Interviewer: The target is a bacterial VOC domain-containing protein: MIHHVQIACPEGAEDRMRAFYTGVLGWHELPKPPLLAARGGCWFAVPGGGELHVGVESDFRAARKAHPAFVVDIDAVGSALIQAGSPVRWADPAEIPGRGRFHTDDPVGNRLEFLEAER

The starting design is an antibody Fv: VH: QVQLVQSGAEVKKPGASVKVSCKASGYTSTKLLMNWMRQAPGQGLEWMGWINSIGNRKTYADKFQGRVTFTLDTSISTAYMELSRLRSDDTAVYYCARLKTFSLRALDDYWGQGTLVTVSS VL: DVVMTQSPLSLPVTLGQPASISCRSSQSLEPWPGINSLHWYLQKPGQSPQLLIYLASNRASGVPDRFSGSGSGTDFTLKISRVEAEDVGVYYCMQLQQLPFTFGQGTKLEIK

Co-folded model of the target and the binder:
Amino acid sequence: MIHHVQIACPEGAEDRMRAFYTGVLGWHELPKPPLLAARGGCWFAVPGGGELHVGVESDFRAARKAHPAFVVDIDAVGSALIQAGSPVRWADPAEIPGRGRFHTDDPVGNRLEFLEAER
Amino acid sequence: QVQLVQSGAEVKKPGASVKVSCKASGYTSTKLLMNWMRQAPGQGLEWMGWINSIGNRKTYADKFQGRVTFTLDTSISTAYMELSRLRSDDTAVYYCARLKTFSLRALDDYWGQGTLVTVSS
Amino acid sequence: DVVMTQSPLSLPVTLGQPASISCRSSQSLEPWPGINSLHWYLQKPGQSPQLLIYLASNRASGVPDRFSGSGSGTDFTLKISRVEAEDVGVYYCMQLQQLPFTFGQGTKLEIK
């Protein structure tokens, strides 16, 4: 079981990250321990378990390929992204047959993947 | 299994408003994604828009923009559609539905029984 | 908006005979090969629409195997291999590729 995934954002981008992960995806923000809060960033509860940790990175560059993937209600999450104007890019169905999935980008360019639960 | 139960038929005068409810049961209780359609007598189906409990976001088809409001009460798993400034050509059966869109697996396409709204002077 | 055009609009059929309904879209509904964002619905008299075929070719749960869907891109077909009395109603295709979601005009199937 994975406890959390760490991703990064530029300094000062935390409110944009909150607008996306809480405002668009509906994930609850988690309190950071006091010593870690001084570093900036923000943490989110992932529905179904685990956490997404966003850390501040002064020379931030979004990864070109590396990304987290989340098992979700893909119709509900996909519609929320469309409604918010975020990209919804279908993944090639031949890669994982019979399992709907798509990619998107968060506000700072981190790639995210969403896929439906296995039967 | 999932059931969508709508409020009963309504008769309204031109210029009034109507609010149709759609109660969901058998859903995963944390998420509501609800589409609204209508069907005038003897006519085809028309998509009015959708509302999503994720982010509490709404999209209205352009034809209805400014006259329709979708709301949710997630505590009772109920979606609402309110249509204002009614005209005689708003007479229709109104449907709520959870439509299958991105999922490639098990079906979760469900429709309410429909609510007849009659607008007459 | 994506325009969905069905033909025929009226389809009288003898019991036990095959039936075929065409649906054409004004834009491609195929974001990837083999995935087409098109559904087929049957609305029986006095009832809500019910899903028959999803993503052009997949039979919904409980739908008899005499129903089949085919096609890709802009041209789609619903076939009934042997029409039964319970198949009477209006058939709709619906695209879910882009907003607003849109329906064909409907095809009324009736037993002659």

How does it sit on the target?

Designer: Numbering each chain sequentially, heavy-chain CDR1 and CDR2 lie along the target helix spanning Ile74 to Ala84. Heavy-chain CDR3 reaches from that helix toward target Glu116, and light-chain CDR1 covers the target loop around Trp90. All structures and binding changes here come from computational prediction, not measurement.

Interviewer: What does heavy-chain K100R+F102M do?

Designer: Predicted stability is about unchanged, so the start remains the parent sequence. Arginine, like lysine, only grazes target Asp75. Methionine keeps much of phenylalanine's packing, losing that against target Asp75 and Ile82 but reaching the target's own Phe102.

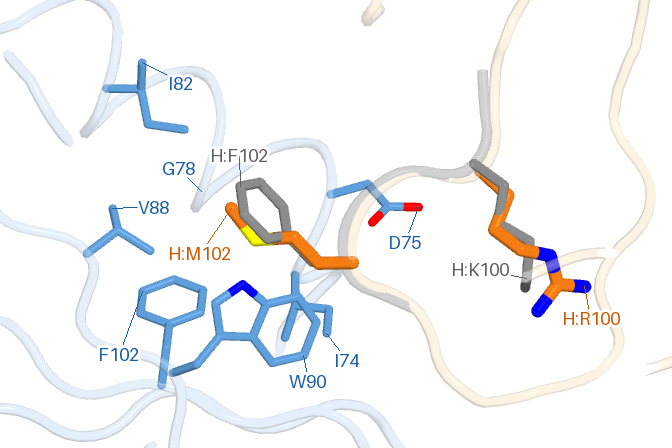
Heavy-chain K100R+F102M, with old side chains gray, new ones orange, and target residues, including Asp75 and Trp90, blue. The close-ups each come from a single predicted structure, whose polar contacts are dashed; the text counts only contacts that most of the models share.

Interviewer: And heavy-chain N52T?

Designer: It is predicted to destabilize the complex. Heavy-chain Asn52 hydrogen-bonds to target Ser79 and the Ala76 backbone. The mutant cannot be placed reliably, but the shorter, branched threonine may fail to reach both.

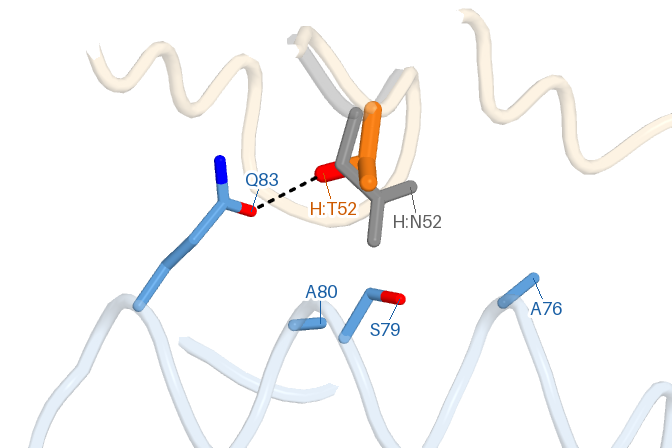
Heavy-chain N52T near target Ala76 and Ser79.

Interviewer: What about heavy-chain F102L?

Designer: This swap is also predicted to destabilize the complex. The ring occupies a hydrophobic pocket lined by target Ile74, Gly78, Ile82, Val88 and Trp90. Leucine may fill it less well, though its position is uncertain.

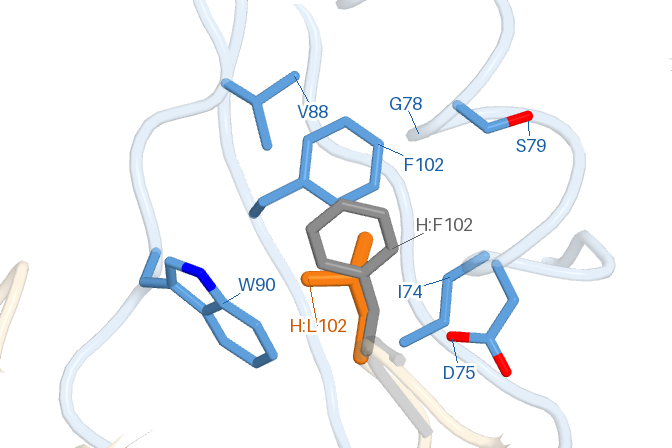
Heavy-chain F102L near target Ile74, Val88 and Trp90.

Interviewer: How does heavy-chain L33F+D108N fare?

Designer: The prediction hardly moves. Phenylalanine keeps leucine's packing against target Asp75 and Ser79 and adds Ala76, suggesting room for a larger hydrophobe. Heavy-chain position 108 has no consistent target contact either way.

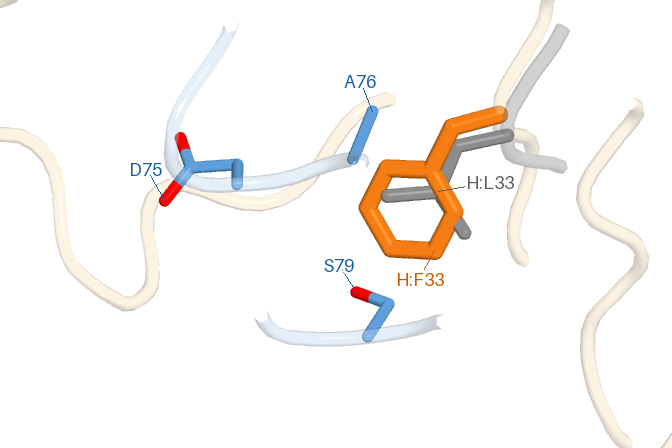
Heavy-chain L33F near target Asp75, Ala76 and Ser79.

Interviewer: And heavy-chain T101L?

Designer: It is predicted to stabilize the complex and joins the parent sequence. Threonine's side-chain hydrogen bond to target Asp75 gives way to packing, while the backbone bond stays. Heavy-chain Phe102 now also reaches target Phe102, so leucine may help seat the neighbouring ring.

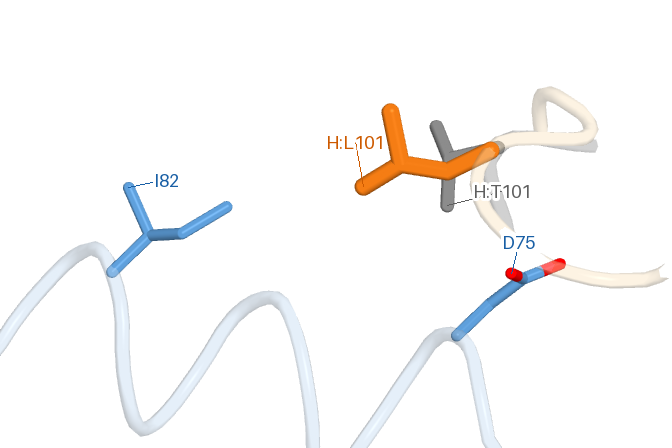
Heavy-chain T101L near target Asp75 and Ile82.

Interviewer: What happens with heavy-chain L101Y+F102Y?

Designer: The pair is predicted to destabilize the complex. Both backbone bonds to target Asp75 survive, and heavy-chain Tyr101 adds target Ile82, but heavy-chain Tyr102 misses target Phe102. Light-chain Pro31 and Trp32 lose contact with target Trp90 and Asp92, respectively. Extra bulk or a hydroxyl in the pocket may shift the fit.

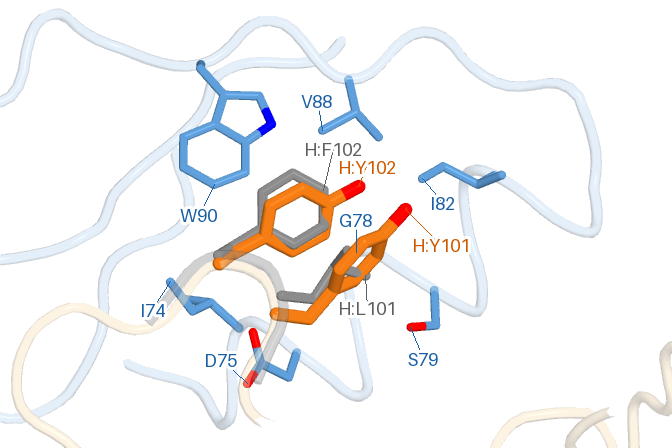
Heavy-chain L101Y+F102Y near target Asp75, Ile82 and Trp90.

Interviewer: And heavy-chain L33I?

Designer: The complex is predicted to be about as stable as before. Isoleucine trades target Ser79 for Ala76. Heavy-chain Ser29 gains a hydrogen bond to target Asp73, perhaps offsetting contacts lost by heavy-chain Asn52 and Leu101.

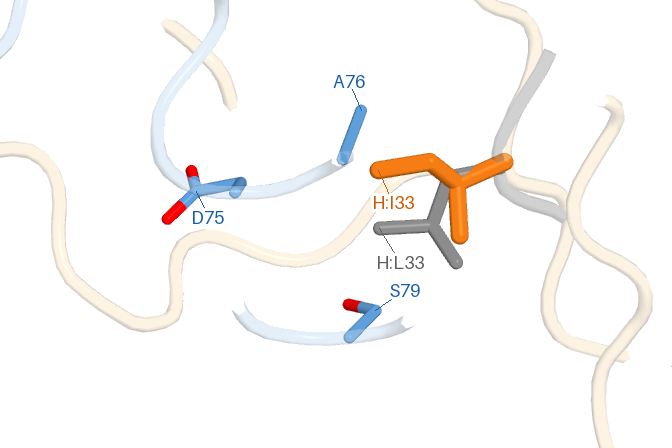
Heavy-chain L33I near target Asp75, Ala76 and Ser79.

Interviewer: What about heavy-chain F102V+L104N?

Designer: It is predicted to destabilize the complex greatly, and no dependable pose emerges. Valine shrinks the pocket-filling side chain, while polar asparagine replaces a leucine resting on target Gly98, Arg99 and Gly100. Either could be responsible.

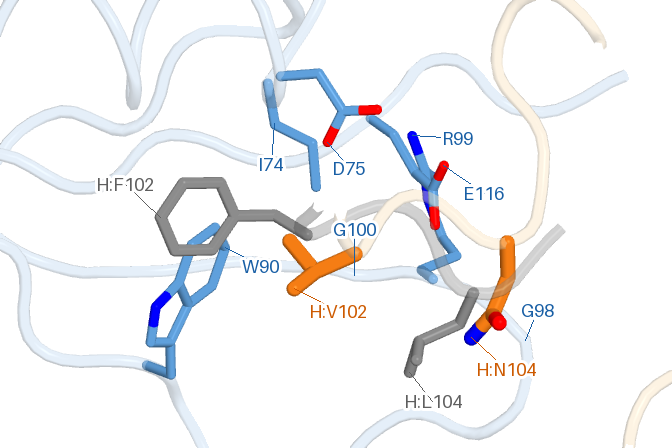
Heavy-chain F102V+L104N near target Trp90, Arg99 and Glu116.

Interviewer: What does heavy-chain R57K do?

Designer: It is predicted to be neutral. Lysine keeps the backbone bond and packing with target Gln83. Arginine's bond to the target Gly23 backbone and its contact with Ala84 disappear, so both seem dispensable.

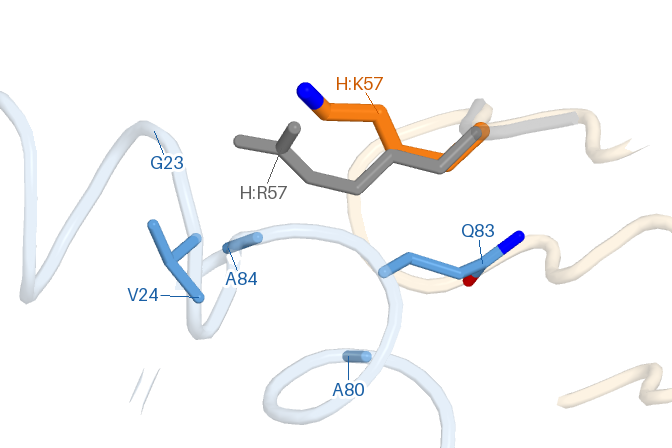
Heavy-chain R57K near target Gly23, Gln83 and Ala84.

Interviewer: And heavy-chain K31N?

Designer: This swap is predicted to stabilize the complex and is carried forward. Lysine only brushes target Asp73 and Ala76, whereas asparagine settles against Ala76, and heavy-chain Ser29 gains a hydrogen bond to target Asp73. A compact side chain may fit the helix more closely.

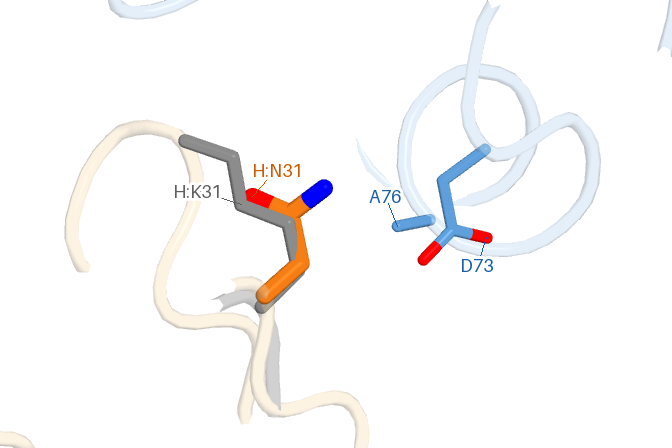
Heavy-chain K31N near target Asp73 and Ala76.

Interviewer: How does heavy-chain N52R+K100Y fare?

Designer: Strong destabilization is predicted, with no trustworthy pose. Arginine may be too long for asparagine's hydrogen-bonding site at target Ala76, Ser79 and Gln83. Tyrosine replaces a lysine that scarcely meets target Asp75, but it could contribute too.

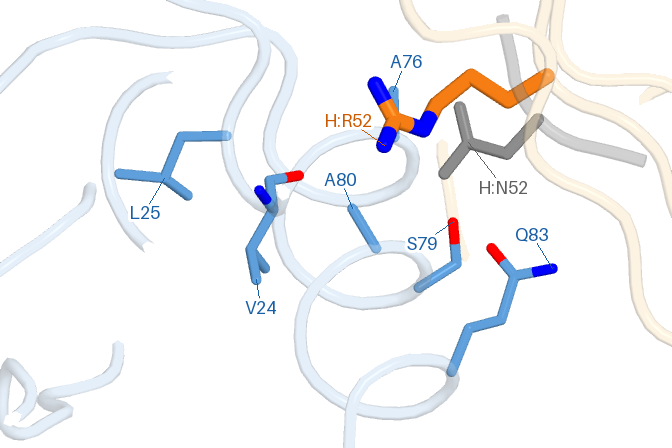
Heavy-chain N52R, laid onto the parent sequence's pose, near target Ala76, Ser79 and Gln83.

Interviewer: What about heavy-chain K58A+L107D?

Designer: Together they are predicted to stabilize the complex, and both enter the parent sequence. The contacts do not explain it. Before and after, heavy-chain position 58 only skims target Gln83 and position 107 has no lasting contact, while heavy-chain Asn52 and Arg57 actually lose interactions.

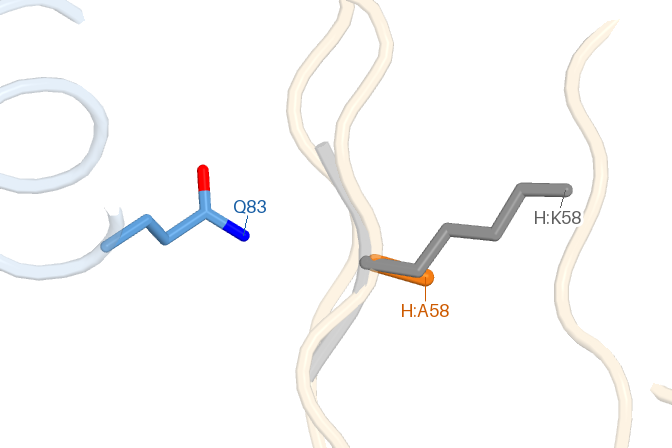
Heavy-chain K58A near target Gln83.

Interviewer: And heavy-chain K100F?

Designer: It is predicted to destabilize the complex sharply. Beyond lysine's faint touch on target Asp75, heavy-chain Asn52 loses its bond to target Ser79, and light-chain Trp32 and Leu55 leave target Trp90. Such scattered losses suggest that a ring here disturbs the loop's shape or the antibody's seating.

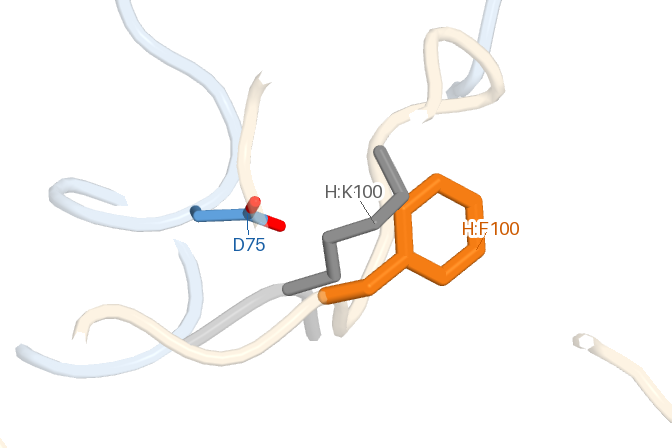
Heavy-chain K100F near target Asp75.

Interviewer: What happens with heavy-chain L33D+A58I?

Designer: The prediction is a destabilized complex. Aspartate trades leucine's packing on target Asp75 and Ser79 for Ala76 and sits near target Asp73, which probably repels it. Heavy-chain Asn52 and Arg57 lose hydrogen bonds to the helix. Isoleucine, like alanine, hardly touches target Gln83, though its share is unknown.

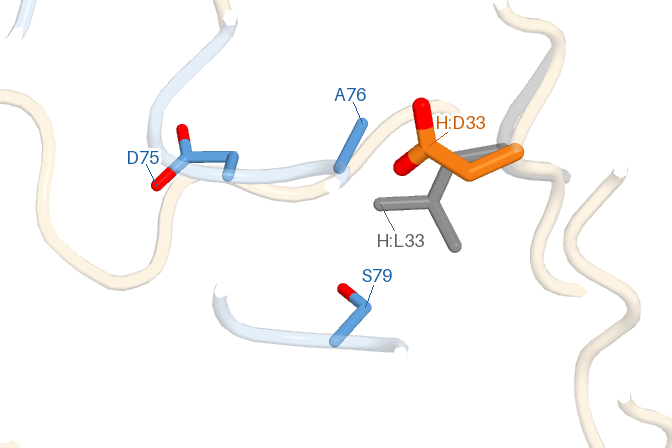
Heavy-chain L33D near target Asp75, Ala76 and Ser79.

Interviewer: And heavy-chain S29R?

Designer: Predicted stability stays level, so serine remains. A salt bridge to target Asp73 replaces a hydrogen bond to it. The cost of ordering and desolvating arginine may cancel the attraction.

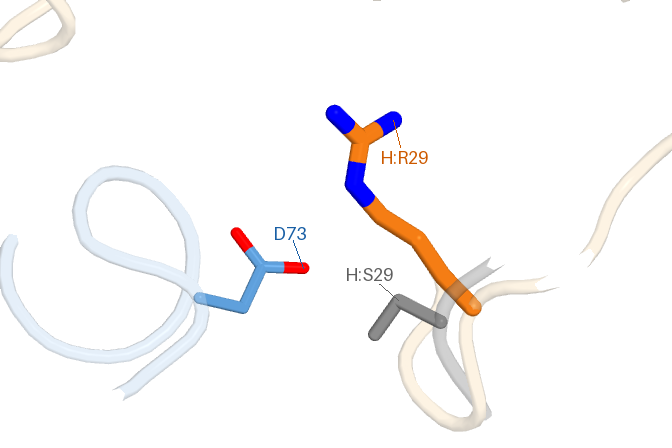
Heavy-chain S29R near target Asp73.

Interviewer: What does heavy-chain F102E do?

Designer: It is predicted to destabilize the complex severely. The mutant's placement is unreliable, but a carboxylate would probably be costly to bury where the ring meets target Ile74, Val88, Trp90 and Phe102.

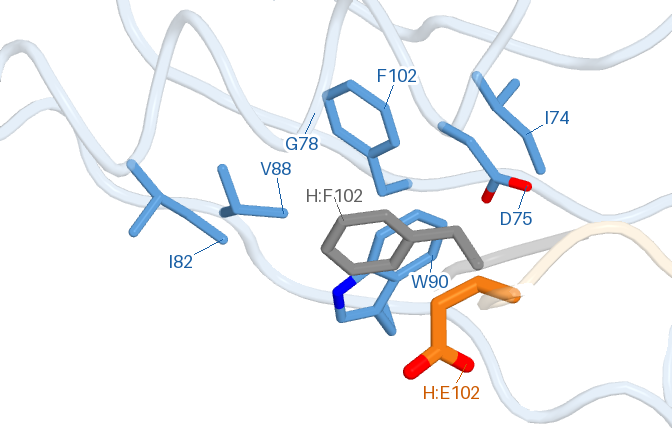
Heavy-chain F102E near target Ile74, Val88, Trp90 and Phe102.

Interviewer: How about heavy-chain L101V+F102M?

Designer: A large destabilization is predicted. The backbone bonds to target Asp75 persist, but valine loses leucine's packing there, and methionine misses target Ile74, Gly78 and Ile82. Methionine is tolerated in the earlier K100R+F102M mutant, so valine or the combination may be the cause.

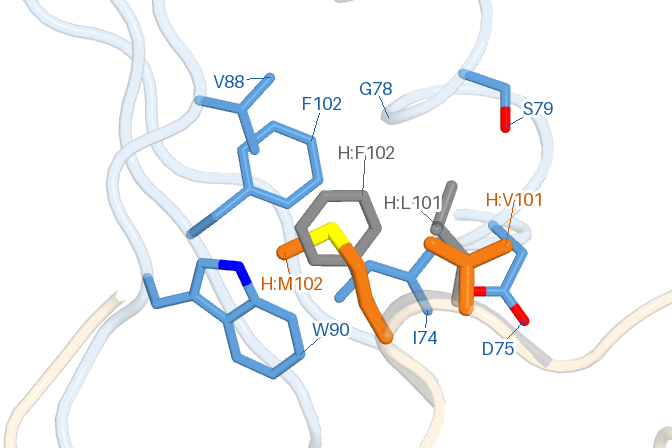
Heavy-chain L101V+F102M near target Asp75, Val88 and Trp90.

Interviewer: Which design comes out best overall?

Designer: The one carrying heavy-chain K31N+K58A+T101L+L107D, whose complex is predicted to be far more stable than the starting one: VH: QVQLVQSGAEVKKPGASVKVSCKASGYTSTNLLMNWMRQAPGQGLEWMGWINSIGNRATYADKFQGRVTFTLDTSISTAYMELSRLRSDDTAVYYCARLKLFSLRADDDYWGQGTLVTVSS VL: DVVMTQSPLSLPVTLGQPASISCRSSQSLEPWPGINSLHWYLQKPGQSPQLLIYLASNRASGVPDRFSGSGSGTDFTLKISRVEAEDVGVYYCMQLQQLPFTFGQGTKLEIK

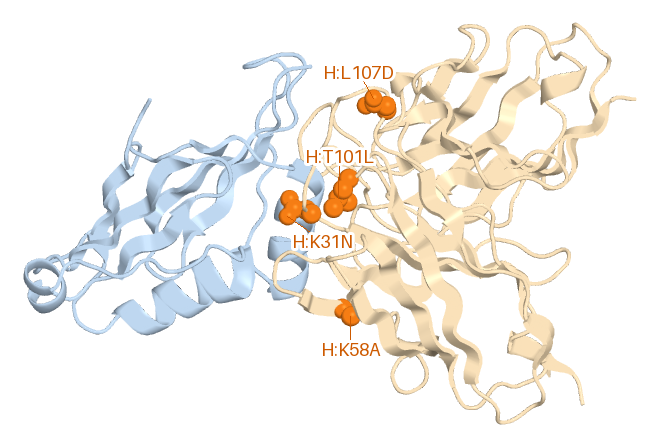
The whole final complex, with the target pale blue, the binder pale orange, and side chains that differ from the start as orange spheres.

Interviewer: So what does this target want from a binder?

Designer: The predictions favor heavy-chain Phe102 in the hydrophobic pocket between the target helix and Trp90, with heavy-chain Leu101 beside it and both backbones bonded to target Asp75. Along the helix, they favor compact heavy-chain Asn31, hydrogen-bonding Asn52 and a hydrophobe at position 33. Heavy-chain Ala58 and Asp107 are supported only as a pair, while positions 29 and 57 tolerate some change.

Light-chain packing around target Trp90 looks worth preserving, as does a long, basic side chain at heavy-chain position 100. On the heavy chain, the predictions argue against leucine or glutamate at 102, threonine at 52 and phenylalanine at 100. Less directly, they also disfavor an acid at 33, near the target's Asp73 and Asp75.